# Shaping a nanobody around a lysine and two strand edges

A lysine stands out from one strand of our target, an IPPc domain-containing protein from Spiruromorpha. It offers a binder a charged tip to pair with, a greasy stem to lean on and a backbone open to hydrogen bonding.

The target sequence: MNALDWRIICVTYNVNTKKPESGQIHELFPHEDTKDAVIVAVGLQELSHLEIFGTIPAETTWLSLLTSWMSAHGKSLLCKTSLAWNLLLIFAQLEIFPLVNEISSRQSRSSLGGLTGHKGSVSLRIKFKDESSLVFITSHLLPNASNYEKRCLQYKNGKVCAFDDVTRSSDENNSVIWLGDFNWRVDQLTSQEMI

The starting nanobody: QVQLVESGGGLVQAGGSLKVSCAASGRTSSFPMMAWFRQAPGKEREFVSGISIPGIKYYADSVKGRFTISRDNTKNTVSLQMDSLKPEDTAVYYCAADEKSGFLSRDPEDYDYWGQGTQVTVSS

Folding the sequences together gives this model.
């Protein structure tokens, strides 16, 4: 399967500590787009503490419902990783699994004087047998415009999650896809300024 | 009845190498996922490396490039070759197996069976 022709769906969603409902899962993934996708990456923010540590009934978790949904649409969970209340899931068609050689993960916490110990970025790098790779990063950054310089710092620290130190020294094809809640204010610009 | 038994632990000097192995019994089919975790005194159990039945390898960033995981699906065994060992690698190393899903995961909750552990001690 040629990676250049792959359809990749990426979803980011802040669940605000709420439990999933089966109808919500369906609305996140239009049926026909999901069937055609080779890889589906899902970044969730603000998961409940109880779900992250597995202390609630399995049928009520985002992981369980997403895994069941993806299985019904021909995708299996390839890998997952988390940082605090943020979860990154990678689902793939079974045909992809034999092409994968190695999976790595990284994380970067926002350390702004102890203010945001639960904010940051987490990533998964999927290295294929032909030495190419895909990197998926999910981020949950500080809100509001007054933190623009802090958001830029969080972005710069998040570039470690992009595996820049590995991919820049390689001759292989490497792609990075960033997901997440960047929470940047655009309404400070007018239509004239955005041209 | 599934049992996982680790072997190969021991004492080694920093910079040295060690290989730990895990044999599974009580099941005729291969586990979709086998993994190594470790736990140092006073710390939580942490993921080290995993390998799926088709051979996809997963490494924690702290061990990547130094540790190599392998498996023999016909014998239901998994091995971890640990090179360039550091004192920080000192821990009890646990073998884990997942009987159901086969996805790569860092989370202990995703693994159904656990071994008793084998001690690895790296002296400076």
């Amino acid at each position: 399967m040629n990676a250049l022709d792959w359809r990749i769906i990426c979803v980011t969603y802040n669940v605000n500590t709420k439990k999933p409902e089966s109808g919500q899962i369906h609305e996140l993934f239009p049926h026909e787009d999901t069937k055609d996708a080779v890889i589906v990456a899902v970044g969730l923010q603000e998961l409940s503490h109880l779900e992250i540590f597995g202390t609630i009934p399995a049928e009520t978790t985002w992981l369980s419902l997403l895994t069941s949904w993806m299985s019904a649409h021909g995708k299996s969970l390839l890998c997952k990783t988390s940082l605090a209340w943020n979860l990154l899931l990678i689902f793939a068609q079974l045909e992809i699994f034999p092409l994968v050689n190695e999976i790595s993960s990284r994380q970067s916490r926002s350390s702004l004087g102890g203010l945001t110990g639960h904010k940051g970025s987490v990533s998964l790098r999927i290295k294929f047998k032909d030495e190419s790779s895909l990197v998926f990063i999910t981020s949950h950054l500080l809100p509001n415009a007054s933190n623009y310089e802090k958001r830029c710092l969080q972005y710069k620290n998040g570039k470690v999650c992009a595996f820049d130190d590995v991919t820049r020294s390689s001759d292989e094809n490497n792609s990075v896809i960033w997901l997440g809640d960047f929470n940047w204010r655009v309404d400070q610009l007018t239509s004239q300024e955005m041209i | 009845q599934v049992q996982l038994v680790e072997s190969g632990g021991g004492l080694v000097q920093a910079g040295g190498s060690l290989k730990v192995s895990c044999a599974a019994s009580g099941r005729t089919s291969s586990f979709p996922m086998m993994a190594w975790f470790r736990q140092a005194p006073g710390k939580e159990r942490e993921f080290v490396s995993g390998i799926s039945i088709p051979g996809i390898k997963y490494y924690a960033d702290s061990v990547k490039g130094r540790f190599t995981i392998s498996r023999d699906n016909t014998k239901n065994t998994v091995s971890l070759q640990m090179d360039s060992l550091k004192p920080e690698d000192t821990a009890v190393y646990y073998c884990a197996a997942d009987e159901k899903s086969g996805f790569l995961s860092r989370d202990p909750e995703d693994y159904d069976y656990w071994g008793q552990g084998t001690q690895v001690t790296v002296s400076s």

All structures here, and all verdicts on binding, are computed rather than measured. Numbering runs sequentially along each chain, without an antibody scheme.

That lysine is target Lys80. The nanobody's CDR3 loop surrounds it with Phe103, Ser105, Asp107 and Asp110, while binder Leu104 pairs with the strand's backbone. CDR2 runs along a second strand, at target Asn101 and Ile103. Each design mutates the baseline, meaning the best nanobody so far.

## 1. Positions 56, 57, 104 and 107

Do we gain affinity by changing isoleucine 56 to leucine, lysine 57 to threonine, leucine 104 to valine and aspartate 107 to glutamate? No, predicted affinity falls.

In the baseline, binder Ile56 nestles against target Phe97, Val100 and Ile103, and binder Leu104 against target Cys79 and Ile103. The variant has no reliable docking position. Both sites stay hydrophobic, so shape may matter, but any of the mutations could be responsible.

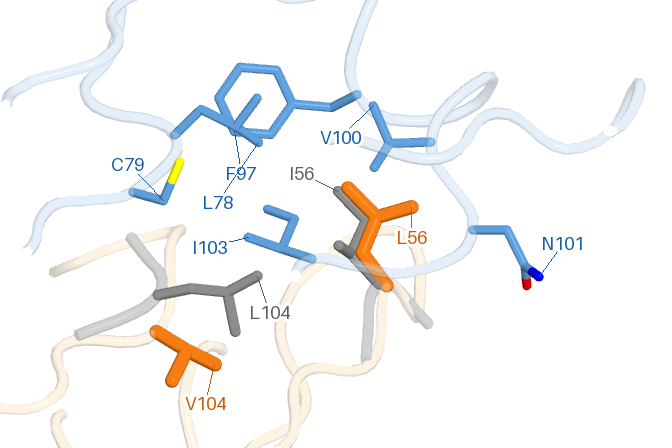
Isoleucine 56 to leucine and leucine 104 to valine, overlaid on the earlier pose, with old side chains gray, new ones orange and target residues, including Cys79, Phe97 and Ile103, blue. In every panel, a dashed line is a polar contact in that particular model; a bond that most other predictions lack is treated as absent in the text.

## 2. Positions 59 and 103

Suppose we change tyrosine 59 to histidine and phenylalanine 103 to tyrosine. Is binding predicted to drop? No, it is predicted to rise sharply, and this becomes the baseline.

Binder His59 keeps the backbone hydrogen bond to target Ile103 but gives up packing against target Glu102. Binder Tyr103 lies on target Leu77 and Lys80, as phenylalanine did. Its hydroxyl may suit a partly polar surface, though the contacts do not explain so large a gain.

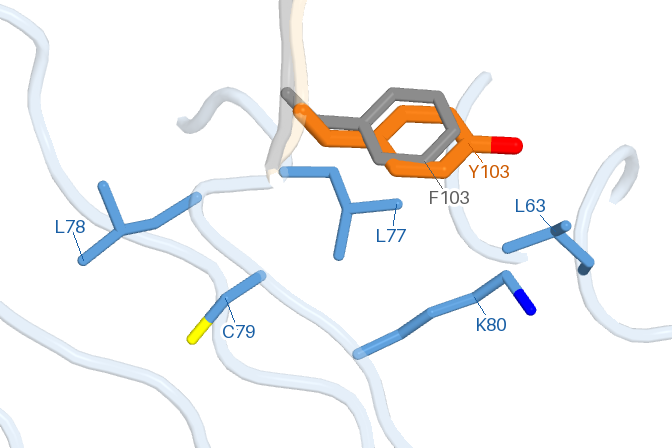
Phenylalanine 103 to tyrosine, beside target Leu77 and Lys80.

## 3. Positions 104 and 107

Where does a design with leucine 104 to methionine and aspartate 107 to glutamate rank? Below the baseline in predicted binding.

Binder Met104 reproduces leucine's contacts. Binder Glu107 retains a hydrogen bond to target Ser82 but loses the salt bridge to target Lys80, perhaps because the longer side chain misplaces its charge. A new hydrogen bond from binder Arg106 to target Gln107 apparently cannot compensate.

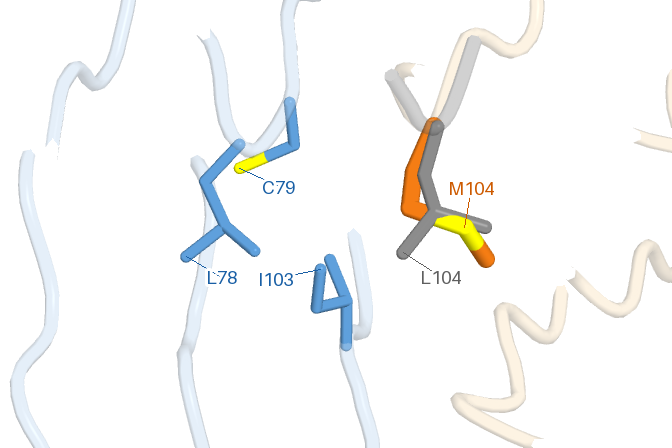
Leucine 104 to methionine, with target Leu78, Cys79 and Ile103.

## 4. Positions 56 and 104

What do isoleucine 56 to phenylalanine and leucine 104 to glutamine do to complex formation? It is predicted to be strongly disfavoured.

Both original side chains touch target Ile103 on a hydrophobic surface, and no convincing complex emerges without them. A ring may crowd the first site, while a polar amide may be costly to bury at the second.

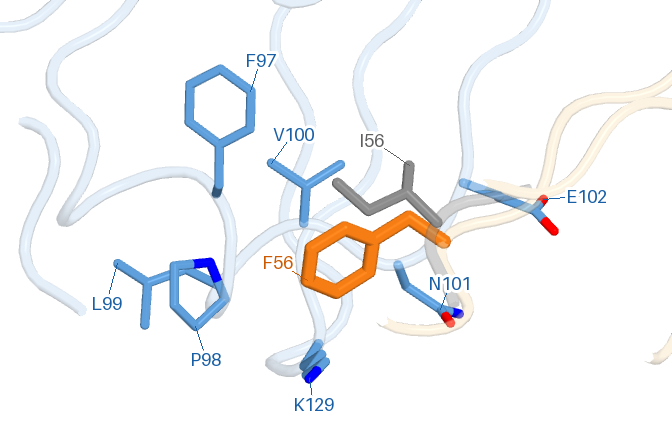
Isoleucine 56 to phenylalanine, overlaid on the earlier pose near target Phe97 and Val100.

## 5. Positions 59, 103 and 110

Would histidine 59 to serine, tyrosine 103 to histidine and aspartate 110 to glutamate make binding weaker or stronger? Much weaker, according to the prediction.

The variant cannot be placed with confidence. Histidine may cover target Leu77 and Lys80 less well than tyrosine, and glutamate may strain the salt bridge to that lysine. Serine also removes a ring from the CDR2 stretch paired with target Ile103.

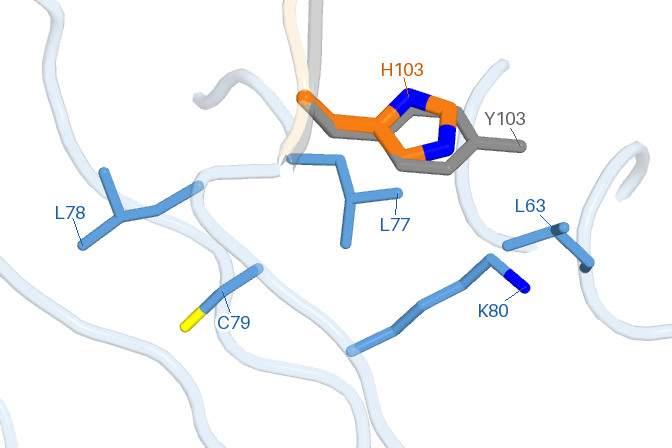
Tyrosine 103 to histidine, beside target Leu77 and Lys80.

## 6. Positions 56 and 105

What would you anticipate from isoleucine 56 to arginine and serine 105 to aspartate? A steep decline in predicted binding.

Binder Ser105 rests against target Lys80, so an acid there looks reasonable. Arginine, however, brings a charge to the greasy patch around target Phe97. That mismatch is a plausible cause, although there is no trustworthy pose to check.

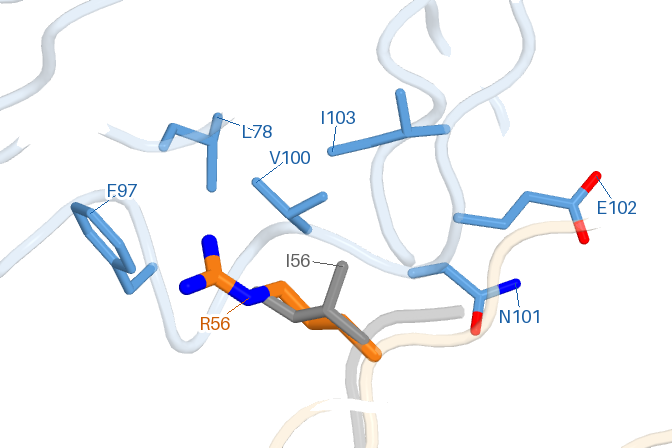
Isoleucine 56 to arginine, overlaid on the earlier pose near target Phe97, Val100 and Ile103.

## 7. Positions 55, 57 and 103

Does affinity improve with glycine 55 to asparagine, lysine 57 to phenylalanine and tyrosine 103 to phenylalanine? No, computed affinity drops heavily.

In the baseline, binder Gly55 only grazes target Asn101, and binder Lys57 pairs through its backbone with target Asn101 and Ile103. Replacing them may distort CDR2, while the third mutation undoes part of design 2. The variant's placement is too uncertain to tell these effects apart.

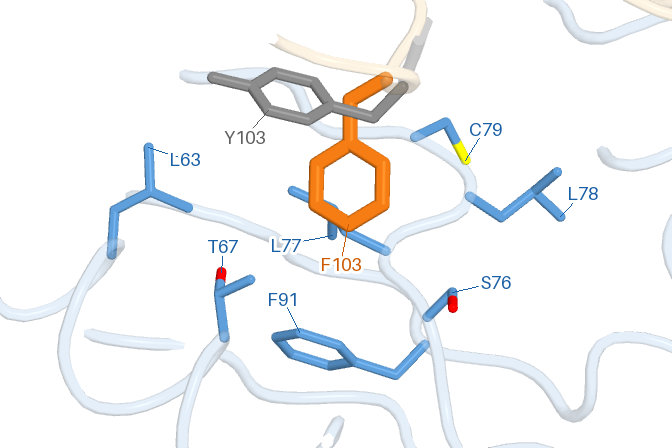
Tyrosine 103 to phenylalanine, overlaid on the earlier pose near target Leu77 and Leu78.

## 8. Positions 58, 59 and 106

Assume we change tyrosine 58 to phenylalanine, histidine 59 to tyrosine and arginine 106 to aspartate. Should binding fall? No, it is predicted to rise, and all three mutations carry forward.

Binder Phe58 loses tyrosine's hydrogen bond to target Ser105 but adds target Leu124 to its packing. Binder Tyr59 again leans on target Glu102. Binder Asp106 hydrogen bonds to target Thr81, where arginine reached target Ser105, and an acid may better suit the neighbourhood of target Lys80.

The combination wins even though binder Ile56 leaves target Phe97 and binder Asp107 releases target Ser82.

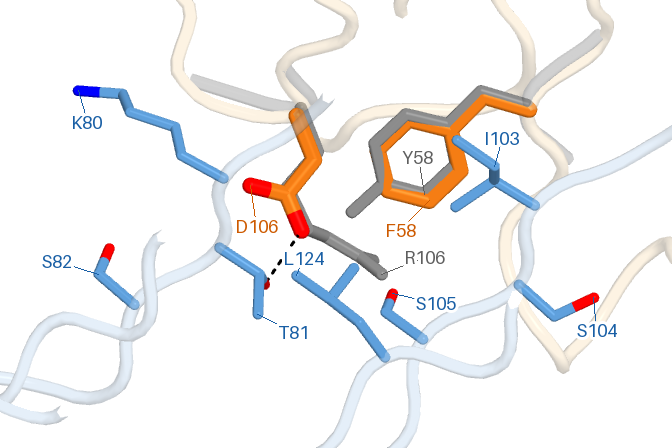
Tyrosine 58 to phenylalanine and arginine 106 to aspartate, with target Thr81, Ser105 and Leu124.

## 9. Positions 99, 101 and 109

How should we rank a design with glutamate 99 to aspartate, serine 101 to asparagine and glutamate 109 to glycine? About level with the baseline in predicted binding, so the baseline stays.

None of these CDR3 residues holds a lasting contact with the target before or after mutation, which probably explains the tolerance.

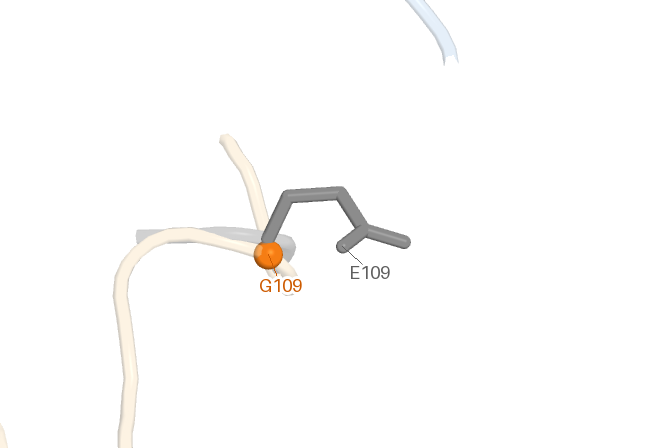
Glutamate 109 to glycine, with no target residue close enough to draw.

## 10. Positions 103, 104 and 105

How does complex formation respond to tyrosine 103 to aspartate, leucine 104 to tyrosine and serine 105 to aspartate? It is predicted to become far less favourable.

This stretch normally lies along target Leu77 through Lys80, but now finds no dependable fit. Extra negative charge near the lysine seemingly cannot make up for removing an aromatic ring and putting a bulkier residue in leucine's place.

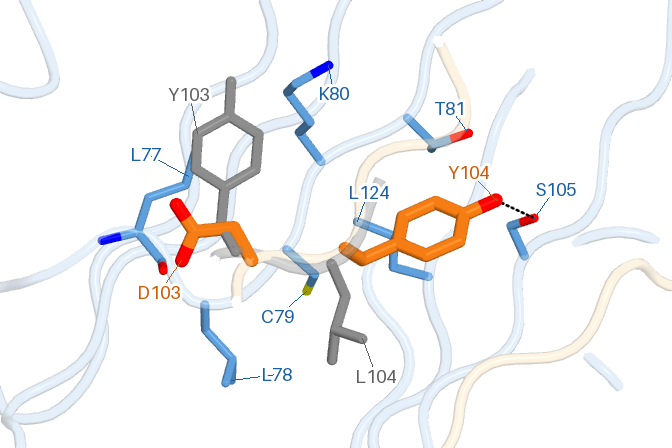
Leucine 104 to tyrosine and tyrosine 103 to aspartate, with target Leu77, Cys79 and Lys80.

## 11. Positions 58, 105, 106 and 107

Is binding weaker or stronger with phenylalanine 58 to asparagine, serine 105 to methionine, aspartate 106 to glycine and aspartate 107 to glutamate? It is expected to be far weaker.

Binder Asn58 keeps only target Ile103 among the ring's partners, and neighbouring Tyr59 loses its backbone bond. Binder Met105 still touches target Lys80, but Gly106 lets go of target Thr81, and Glu107 again misses the salt bridge. Both loops lose contacts, which may explain the size of the drop.

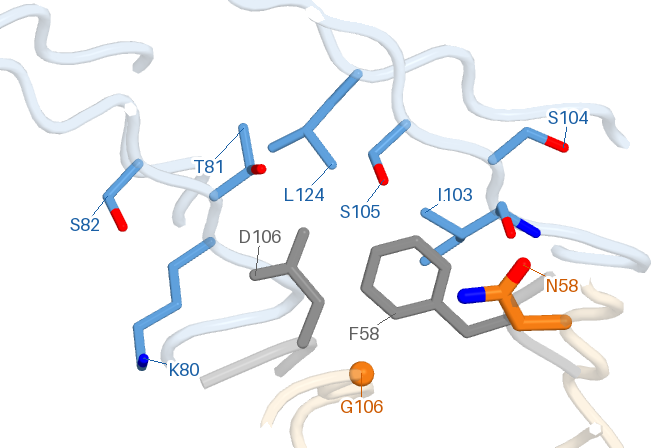
Phenylalanine 58 to asparagine and aspartate 106 to glycine, with target Thr81, Ile103 and Leu124.

## 12. Positions 56, 59 and 110

If you tried isoleucine 56 to serine, tyrosine 59 to proline and aspartate 110 to tyrosine, what would you expect? A large decline in modelled binding.

No credible pose results, and chemistry suggests several reasons. Serine offers little to target Val100 and Ile103, proline lacks the backbone NH used in strand pairing, and tyrosine cannot replace a salt bridge to target Lys80.

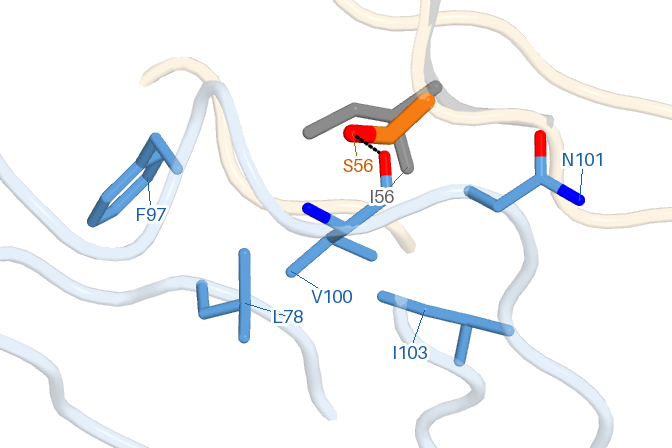
Isoleucine 56 to serine, with target Phe97, Val100 and Ile103.

## 13. Positions 56, 57, 106 and 107

Is there affinity to gain from isoleucine 56 to leucine, lysine 57 to arginine, aspartate 106 to arginine and aspartate 107 to serine? No, predicted affinity is greatly reduced.

The CDR2 mutations are chemically mild, but CDR3 loses the acids that engage target Thr81 and Lys80 and gains a positive charge. Repulsion may contribute, though the variant's binding geometry is unresolved.

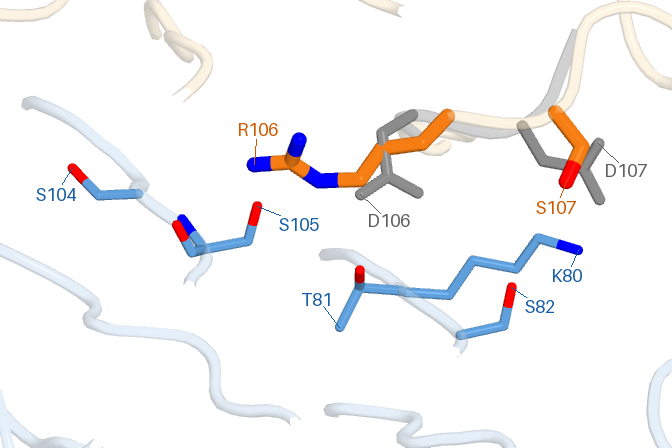
Aspartate 106 to arginine and aspartate 107 to serine, overlaid on the earlier pose near target Lys80 and Thr81.

## 14. Positions 108 and 111

Suppose we introduce proline 108 to glutamate and tyrosine 111 to phenylalanine. Does binding drop? No, it is predicted to stay about level, and the baseline is kept.

Both positions adjoin the binder aspartates that hold target Lys80, yet neither steadily touches the target in either form.

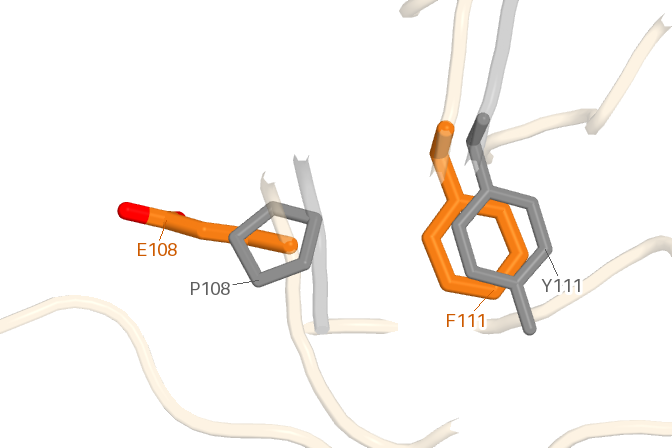
Proline 108 to glutamate and tyrosine 111 to phenylalanine, with no target residue near enough to show.

## 15. Positions 58, 103 and 105

Where do phenylalanine 58 to histidine, tyrosine 103 to phenylalanine and serine 105 to alanine place a design? Far below the baseline in predicted binding.

Binder His58 gains a hydrogen bond to target Ser105 but loses target Leu124, and binder Tyr59 loses its backbone pairing. Binder Phe103 and Ala105 still touch target Lys80, yet the salt bridge from binder Asp107 disappears, as does the contact of binder Leu104 with target Cys79. Modest mutations appear to unsettle their neighbours.

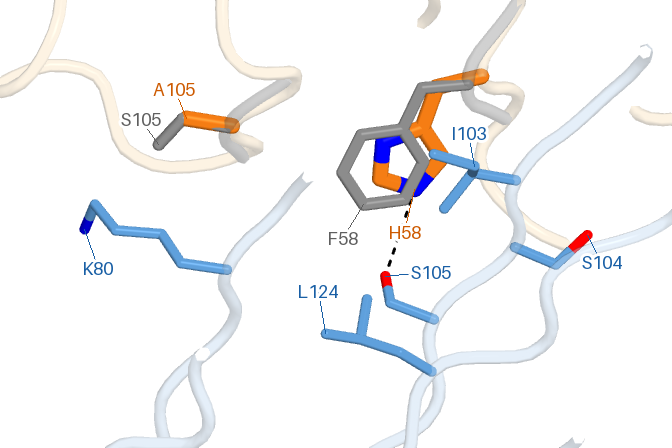
Phenylalanine 58 to histidine and serine 105 to alanine, with target Lys80, Ser105 and Leu124.

## 16. Positions 56, 58 and 105

What happens to complex formation with isoleucine 56 to valine, phenylalanine 58 to serine and serine 105 to threonine? It is predicted to be disfavoured.

Binder Val56 still reaches target Val100 and Ile103. Binder Ser58 trades the ring's packing for a hydrogen bond to the backbone of target Ile103, binder Tyr59 disengages, and binder Thr105 only brushes target Lys80. New CDR3 contacts with target Leu78 and Gln107 may soften the loss.

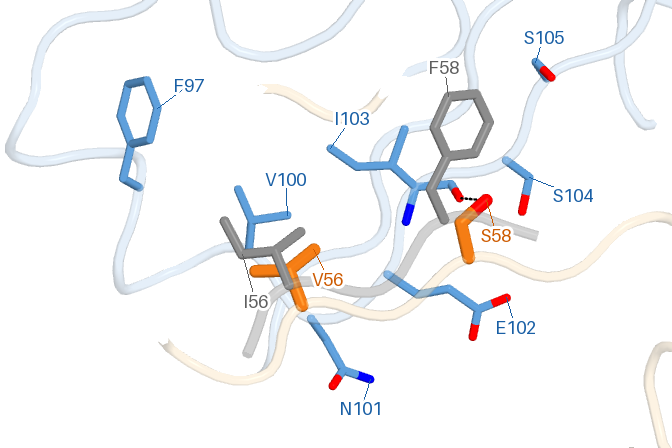
Isoleucine 56 to valine and phenylalanine 58 to serine, with target Val100, Glu102 and Ile103.

## 17. Positions 32, 33, 53 and 111

Would proline 32 to leucine, methionine 33 to isoleucine, isoleucine 53 to arginine and tyrosine 111 to phenylalanine weaken or strengthen binding? The prediction is stronger binding, and all four are kept.

These positions span the three CDRs, and none makes a persistent target contact before or after. Elsewhere, binder Ile56 regains target Phe97, while binder Leu104 slips off target Ile103. The loops may be better supported, but the contacts do not explain the gain.

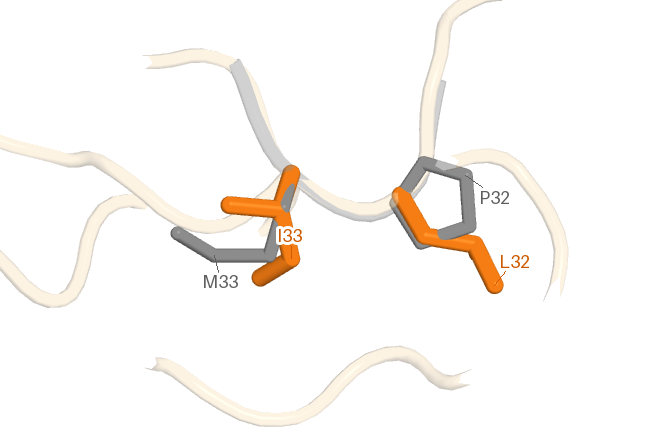
Proline 32 to leucine and methionine 33 to isoleucine, with no target residue within drawing range.

## What this target wants

Design 17 is the best overall, with a confidently modelled interface and far better predicted binding than the start. It differs from the starting nanobody by Leu32, Ile33, Arg53, Phe58, Tyr103, Asp106 and Phe111.

Its sequence: QVQLVESGGGLVQAGGSLKVSCAASGRTSSFLIMAWFRQAPGKEREFVSGISRPGIKFYADSVKGRFTISRDNTKNTVSLQMDSLKPEDTAVYYCAADEKSGYLSDDPEDFDYWGQGTQVTVSS

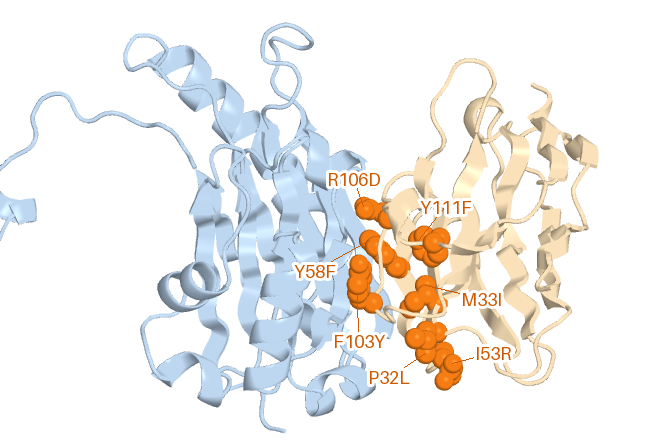
The whole final complex, with the target pale blue, the binder pale orange and side chains that differ from the start as orange spheres.

In CDR2, the predictions favor isoleucine at 56 against target Phe97, Val100 and Ile103, and a hydrophobic ring at 58 reaching target Leu124. Binder positions 57 and 59 supply backbone pairing, with tyrosine or histidine accepted at 59. Alongside them, framework Asp61 and Lys64 form salt bridges with target Arg106 and Glu102, respectively.

In CDR3, they favor tyrosine at 103 over target Leu77 and Lys80, leucine at 104 beside target Cys79, and serine at 105. Short acids complete the loop, with binder Asp106 on target Thr81 and binder Asp107 and Asp110 on the lysine.

Because the mutations came in groups, these preferences are inferences. The predictions argue against bulky or polar residues at binder positions 56 and 104, polar replacements for the ring at 58, proline in the paired strand, and lengthening or removing the aspartates that hold target Lys80.